Designing a minibinder against a Phytoplasma DUF2963 protein

The target was a DUF2963 domain-containing protein from Phytoplasma, and the sequence used may represent a single domain of it.

Target sequence: MKTIIEKFINNGRKKFIGEYDKETETAIKQIHYQPDGTSIKCVYEYDKNNKKPFKKTYYRSDEKILKSVYEYDKATGKLVKYTYYQFDGKTINFVTEYNKNTGNKVKKTHYQSDGKTIRKITEY

The site spread across the target's strands and adjoining loops, a surface rich in tyrosine and lysine. The starting design, a 92-residue minibinder, faced it with three helices and a loop.

Starting binder: QNYLLGEEGEKLSDKEKEEFVKEAEKFIAEQEKKGDLSDKEKIYLQFLQADVMLIEASLDENGEDILKAARDMRNDAADIAIVLTREMIANQ

The two are predicted to dock like this:
């Protein structure tokens, strides 16, 4: 399987770079840049069957530090999980989970500063 | 009423919004590290985070998912604010 990377340049700056599966002719991954054209804003990862993202990863604007992750159900295309990270980009702050069919919020888990010990769970 | 008529119908340029998001996220992160925040300060930060996310959504072509997360966060903050307000009233 060969992967083709396509670049789009807007006014001499990168807007996004796409990875493409040549054999299936489908997107695999897109890297989107901040307005400076060098800092990564977010990364989309695509489901080859429905051509929609199953995961979106956002980074804090100054560095490649993880900020948040959106995860989608591949069958319904609906958001099922939102993870927000502490400023170190490694420890979880909170997680919100959604029903894959209704899109309604189901559960929110807040963690202590260690990112492992549960501080609070809210069920909806 | 004073209306601001920009190219996008917004008061701030895209560049100004991006600068605000960057600064606000840094501020929120710094405050969360302190560890001794009052309940009111925590709620304020949650409202601020939701507002920052609303601004991020306005800057993103595919911002609908960001909007959903922002609305959820803002609604959660509002629910907490109601609870704390009732507690303050009850303690008077």
């Amino acid at each position: 399987m060969k992967t083709i990377i396509e670049k789009f340049i807007n006014n001499g700056r990168k807007k996004f770079i796409g990875e493409y599966d040549k054999e299936t002719e489908t997107a695999i991954k897109q890297i989107h840049y901040q307005p400076d054209g060098t800092s990564i804003k977010c990364v989309y990862e695509y489901d080859k069957n429905n051509k929609k993202p199953f995961k979106k990863t956002y980074y804090r604007s100054d560095e490649k530090i993880l900020k948040s992750v959106y995860e989608y159900d591949k069958a319904t295309g609906k958001l099922v999980k939102y993870t927000y990270y502490q400023f170190d980009g490694k420890t979880i702050n909170f997680v919100t989970e959604y029903n894959k069919n209704t899109g309604n919020k189901v559960k929110k888990t807040h963690y202590q500063s260690d990112g492992k010990t549960i501080r609070k769970i809210t069920e909806y | 009423q004073n209306y601001l008529l920009g190219e996008e119908g917004e008061k701030l340029s895209d560049k100004e919004k991006e600068e605000f998001v960057k600064e606000a996220e840094k501020f929120i992160a710094e405050q969360e590290k302190k560890g001794d925040l009052s309940d009111k300060e925590k709620i304020y930060l949650q409202f601020l985070q939701a507002d920052v996310m609303l601004i991020e959504a306005s800057l993103d072509e595919n911002g609908e998912d960001i909007l959903k997360a922002a609305r959820d966060m803002r609604n959660d903050a509002a629910d907490i604010a109601i609870v704390l307000t009732r507690e303050m009233i009850a303690n008077q």

Every structure and outcome here came from computer models of the complex, and none was measured. Each mutant was made from the best design so far, and all mutations were in the binder.

1. In simulations of the complex, the A69Q mutant bound far more favorably than the starting design. On helix 3, alanine had touched only the target's Y82. Glutamine kept that contact, reached the target's Y70 and hydrogen-bonded to its Y98. A longer, polar side chain probably suited these tyrosines, which offer both rings to rest against and hydroxyls to bond with. Contacts also shifted elsewhere, with binder E25 gaining hydrogen bonds to target S61. A69Q was carried forward.

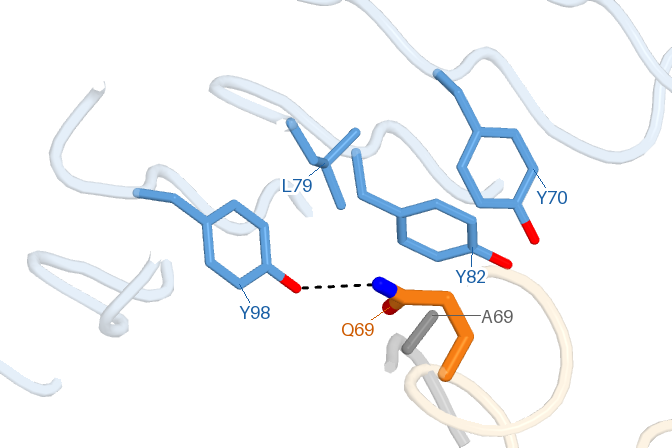
A69Q beside target Y70, L79, Y82 and Y98, with the old side chain in gray, the new one in orange and target residues in blue. Only one of the repeated predictions is pictured each time, with dashes for its possible hydrogen bonds; the discussion ignores those that don't recur across predictions.

2. Compared with the best design so far, the binder carrying M53L and E56R showed a large loss of predicted affinity. On helix 2, M53 had only grazed target Y82, while E56 formed a salt bridge with target K67. The mutant could not be placed reliably. Repulsion between arginine and that lysine was a plausible cause, but neither mutation was tested alone.

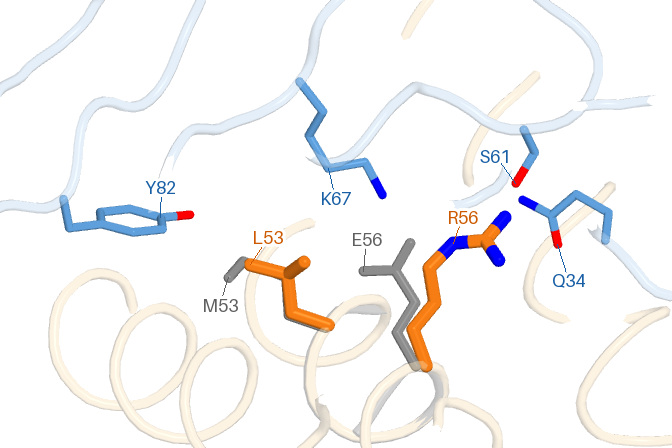
M53L and E56R laid onto the earlier design's pose, near target Q34, S61, K67 and Y82.

3. With A29K and Q49K, predicted affinity fell sharply. A29 on helix 1 had rested against target F87, and Q49 on helix 2 had hydrogen-bonded to target Y84. The binder adopted a different pose, with K49 against target F87 and K29 just brushing target I65. The added positive charge may have been unwelcome on this lysine-rich surface.

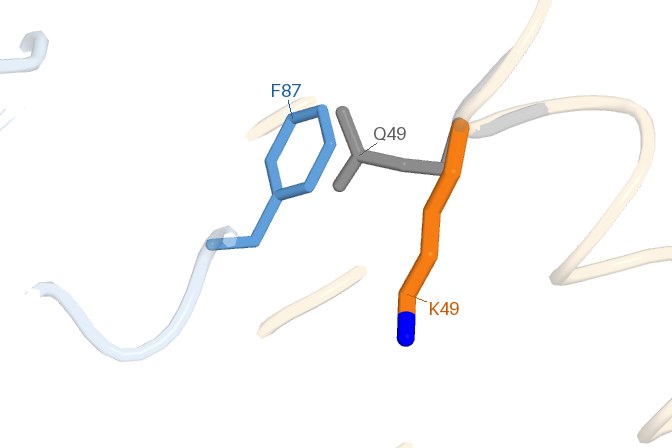
Q49K near target F87, with the old binder laid onto the new pose.

4. The mutant combining E56F and E61R was modelled to bind far less favorably than the best design so far. Binder E56 had paired with target K67, and E61, in the loop, with target K15. No dependable pose emerged, possibly because the mutations removed the acidic partners of those lysines.

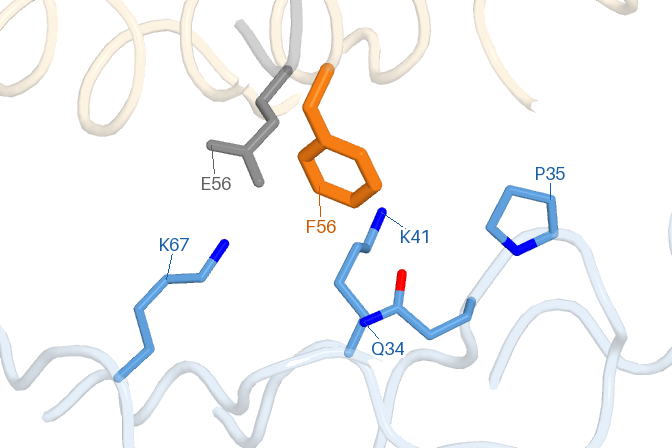
E56F beside target Q34, P35, K41 and K67.

5. Relative to the best design so far, Q69E showed essentially no change in predicted affinity. Like glutamine, glutamate lay against target Y70 and Y82 and hydrogen-bonded to Y98, suggesting that shape and hydrogen bonding mattered more here than charge. Q69 stayed.

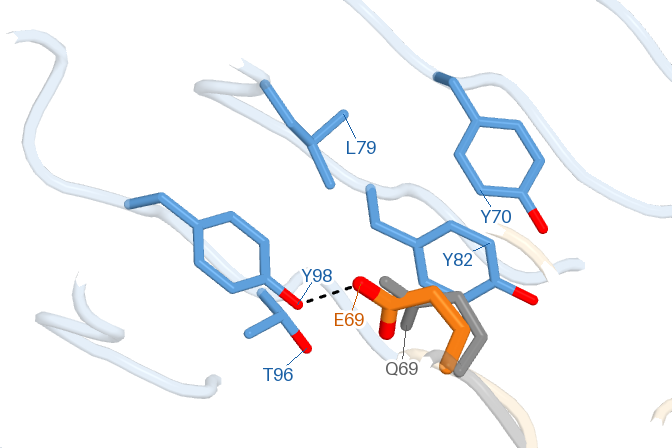
Q69E among target Y70, L79, Y82, T96 and Y98.

6. When Q49I and D60I were made, computed affinity slipped. Q49 had hydrogen-bonded to target Y84, while D60, in the loop, formed a salt bridge with target K41 and a hydrogen bond with Y58. The isoleucines could form no such bonds and scarcely reached those partners. Either change could have caused the decline.

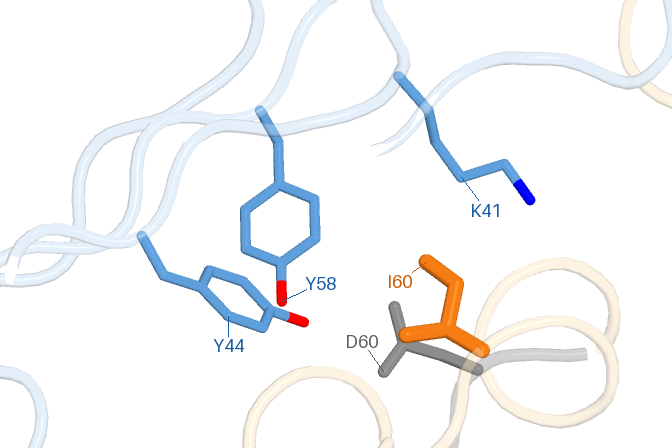
D60I beside target K41, Y44 and Y58.

7. In the modelled complex, D72F bound far less favorably than the best design so far. This helix 3 aspartate had formed salt bridges with target K105 and K108. Phenylalanine instead leaned on target Y98 and K105, and binder D76 lost its hydrogen bond to target H110. The new packing apparently could not replace the charge pairing.

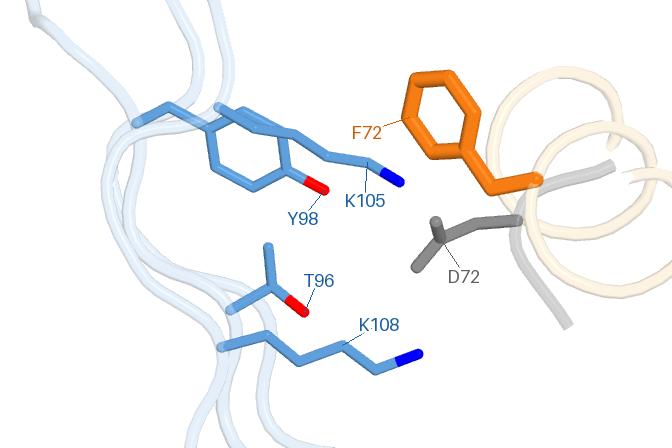
D72F beside target T96, Y98, K105 and K108.

8. Against the best design so far, the binder with E25Y and Q69E showed a steep loss of predicted affinity. On helix 1, E25 had formed salt bridges with target R60 and K67 and hydrogen bonds with S61. The mutant's placement was uncertain. Since Q69E alone had been tolerated, losing the E25 network was the likelier cause.

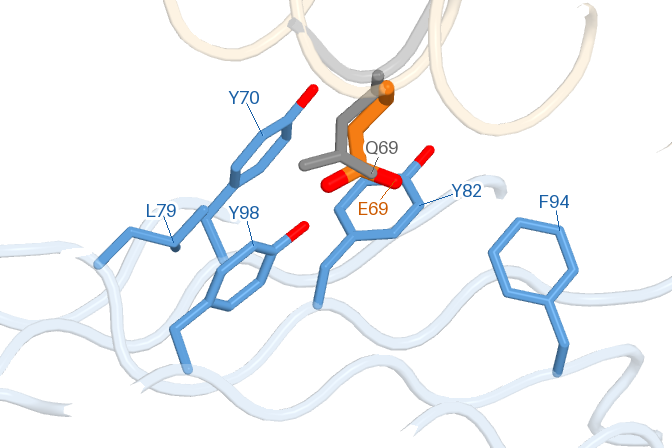
Q69E laid onto the earlier design's pose, near target Y70, L79, Y82, F94 and Y98.

9. With D60K, expected affinity dropped steeply. The aspartate's bonds to target K41 and Y58 gave way to a positive charge close to K41. Repulsion probably unsettled the surrounding loop, since binder E61 also lost its salt bridge to target K15 and binder N62 its hydrogen bond to target Y44.

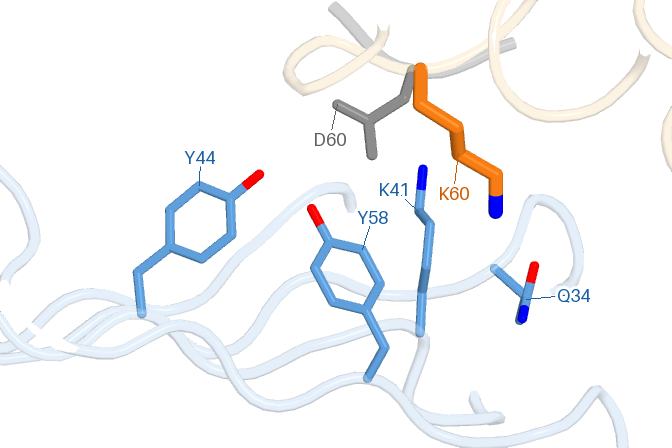
D60K beside target Q34, K41, Y44 and Y58.

10. In simulations, the N62D mutant bound about as favorably as the best design so far. This loop position exchanged a hydrogen bond to target Y44 for a salt bridge with target K56, apparently an even trade. N62 was retained.

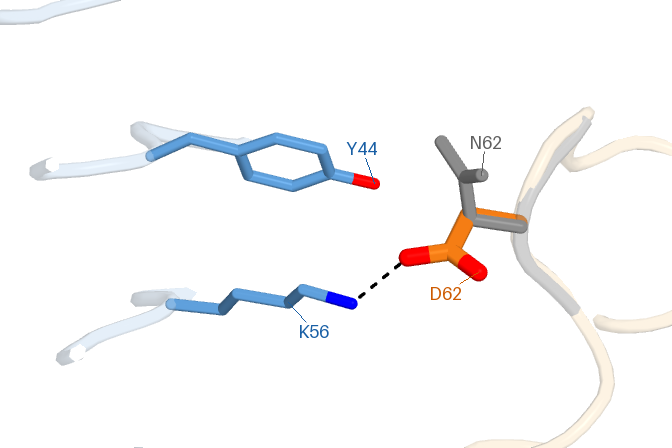
N62D beside target Y44 and K56.

11. Compared with the best design so far, the binder carrying E18F and Q49E gained predicted affinity. On helix 1, E18 had touched only target P35, whereas phenylalanine spread across the target's loop residues Q34, P35, D36 and S61. Binder E49 preserved glutamine's packing and hydrogen bond with target Y84 and added salt bridges to R60 and K67. Broader packing and better charge matching could each have helped, and the mutations were carried forward together, joining A69Q.

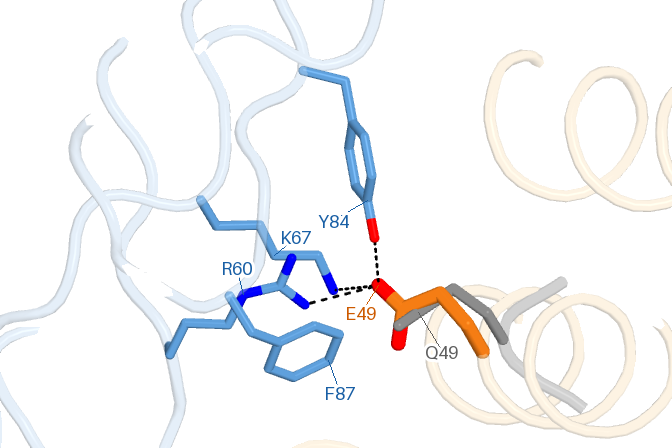
Q49E beside target R60, K67, Y84 and F87.

12. Where E25N and A29H were introduced, predicted affinity declined. Histidine touched target F87 as alanine had. Asparagine still hydrogen-bonded to target S61 but lacked glutamate's salt bridges to R60 and K67, and binder E49 lost its bridges to them too. Weaker charge pairing seemed the likely reason, though the mutations were not separated.

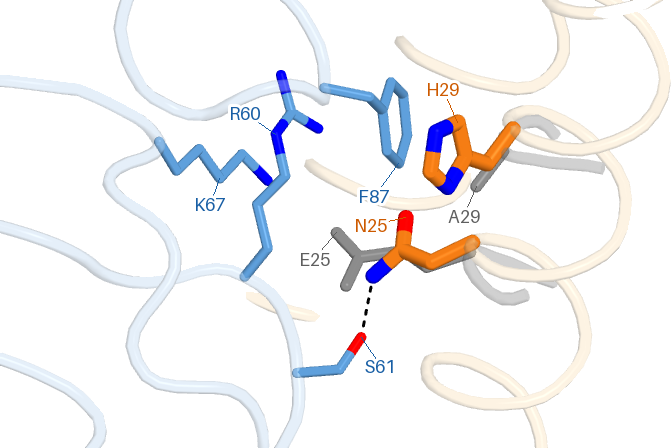
E25N and A29H near target R60, S61, K67 and F87.

13. The A29Y mutant was computed to bind about as well as the best design so far. Tyrosine sat against target F87, as alanine had, and found no new partner despite its size. A29 stayed.

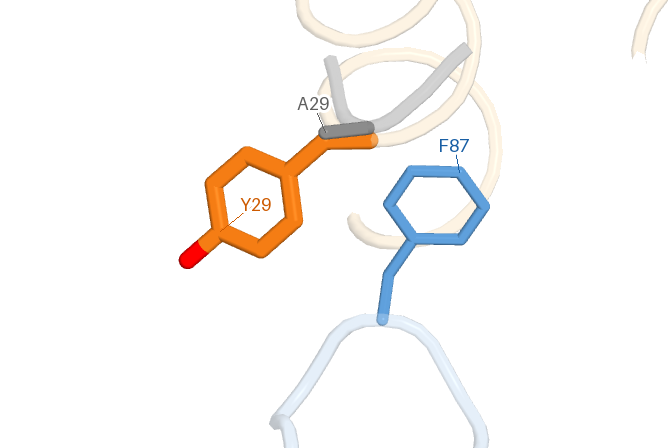
A29Y beside target F87.

14. Relative to the best design so far, E56K with D60K brought a large loss of predicted affinity. The original acids had paired with target K67 and K41, respectively, and the mutant had no trustworthy pose. Lysines would likely repel those partners, consistent with the earlier result for D60K alone.

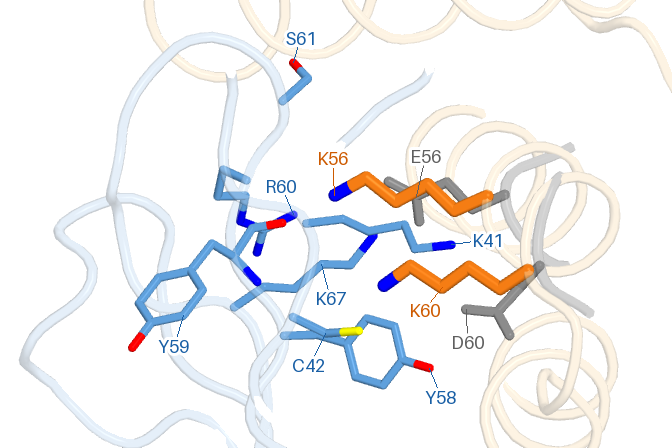
E56K and D60K laid onto the earlier design's pose, near target K41, Y58, R60, S61 and K67.

15. With E25R, modelled affinity plunged. Where glutamate had formed salt bridges with target R60 and K67, arginine placed a like charge beside them. Nearby helix 1 contacts also disappeared, as binder F18 and K22 left target S61 and binder A29 left target F87. Repulsion may have loosened this whole stretch.

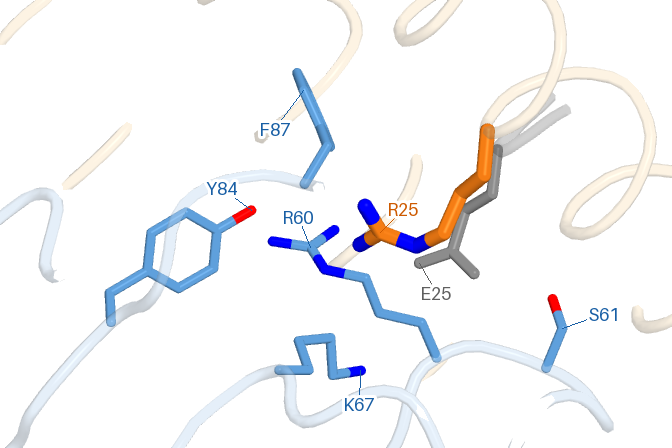
E25R beside target R60, S61, K67, Y84 and F87.

16. In simulations, the mutant with E49K and Q69E bound far less favorably than the best design so far. Binder position 49 gave up target R60, K67 and Y84 for contact with F87, while position 69 moved from the target's tyrosines to its F94. Q69E had been neutral in an earlier design, so the charge reversal at 49 was the stronger suspect.

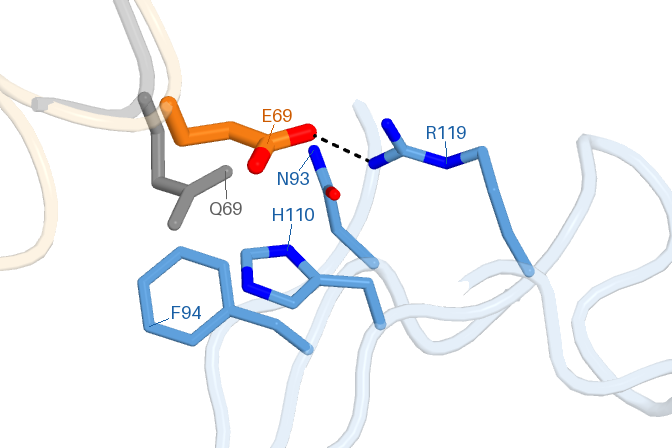
Q69E near target N93, F94, H110 and R119, with the old binder laid onto the new pose.

17. Compared with the best design so far, the binder carrying F18E and E49K showed a large drop in predicted affinity. The pose changed, and E18 made no lasting contact in place of phenylalanine's packing on the target's loops. K49 again lay against target F87, without glutamate's salt bridges. Both losses may have contributed.

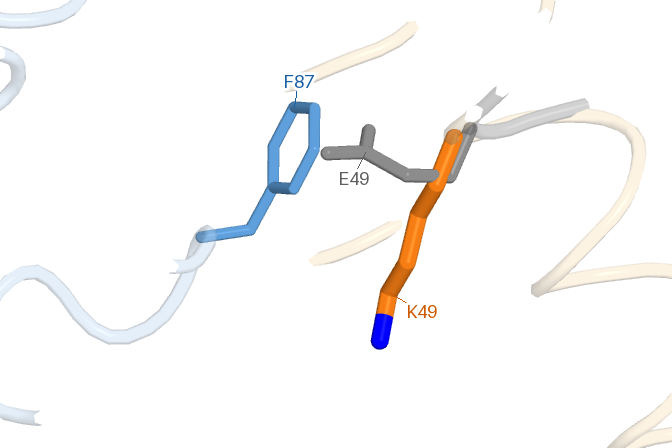
E49K near target F87, with the old binder laid onto the new pose.

The best design overall was mutant 11, carrying E18F, Q49E and A69Q. It was predicted to bind far better than the starting design, and its interface was modelled with confidence.

Final binder: QNYLLGEEGEKLSDKEKFEFVKEAEKFIAEQEKKGDLSDKEKIYLQFLEADVMLIEASLDENGEDILKQARDMRNDAADIAIVLTREMIANQ

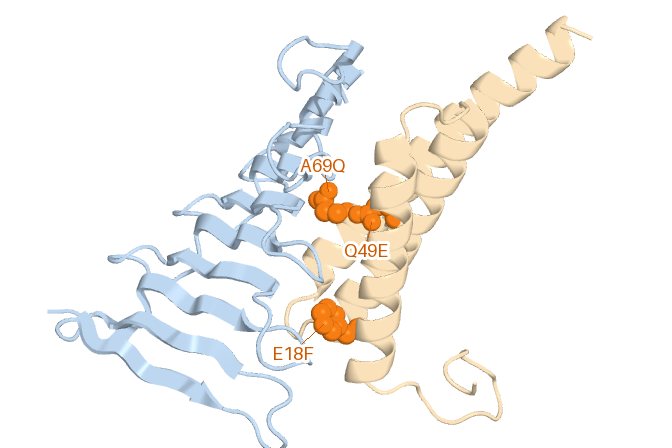
The final complex, with the target in pale blue, the binder in pale orange and the side chains changed by E18F, Q49E and A69Q as orange spheres.

Above all, the predictions favored acidic binder residues facing the target's positive charges: E25, E49 and E56 around target R60 and K67, D60 at target K41, and D72 at target K105 and K108. Single mutations supported this at binder positions 25, 60 and 72, while the evidence at 49 and 56 came from paired changes.

Among the target's tyrosines, the models preferred glutamine or glutamate at binder position 69, long enough to pack and able to hydrogen-bond. Phenylalanine at 18 appeared to suit the loops around target P35, although its benefit was never separated from that of Q49E. There was some freedom at binder position 29, which accepted alanine or tyrosine, and at 62, which accepted asparagine or aspartate. The predictions argued against placing lysine or arginine opposite the target's basic residues, and against trading salt bridges and hydrogen bonds for hydrophobic bulk.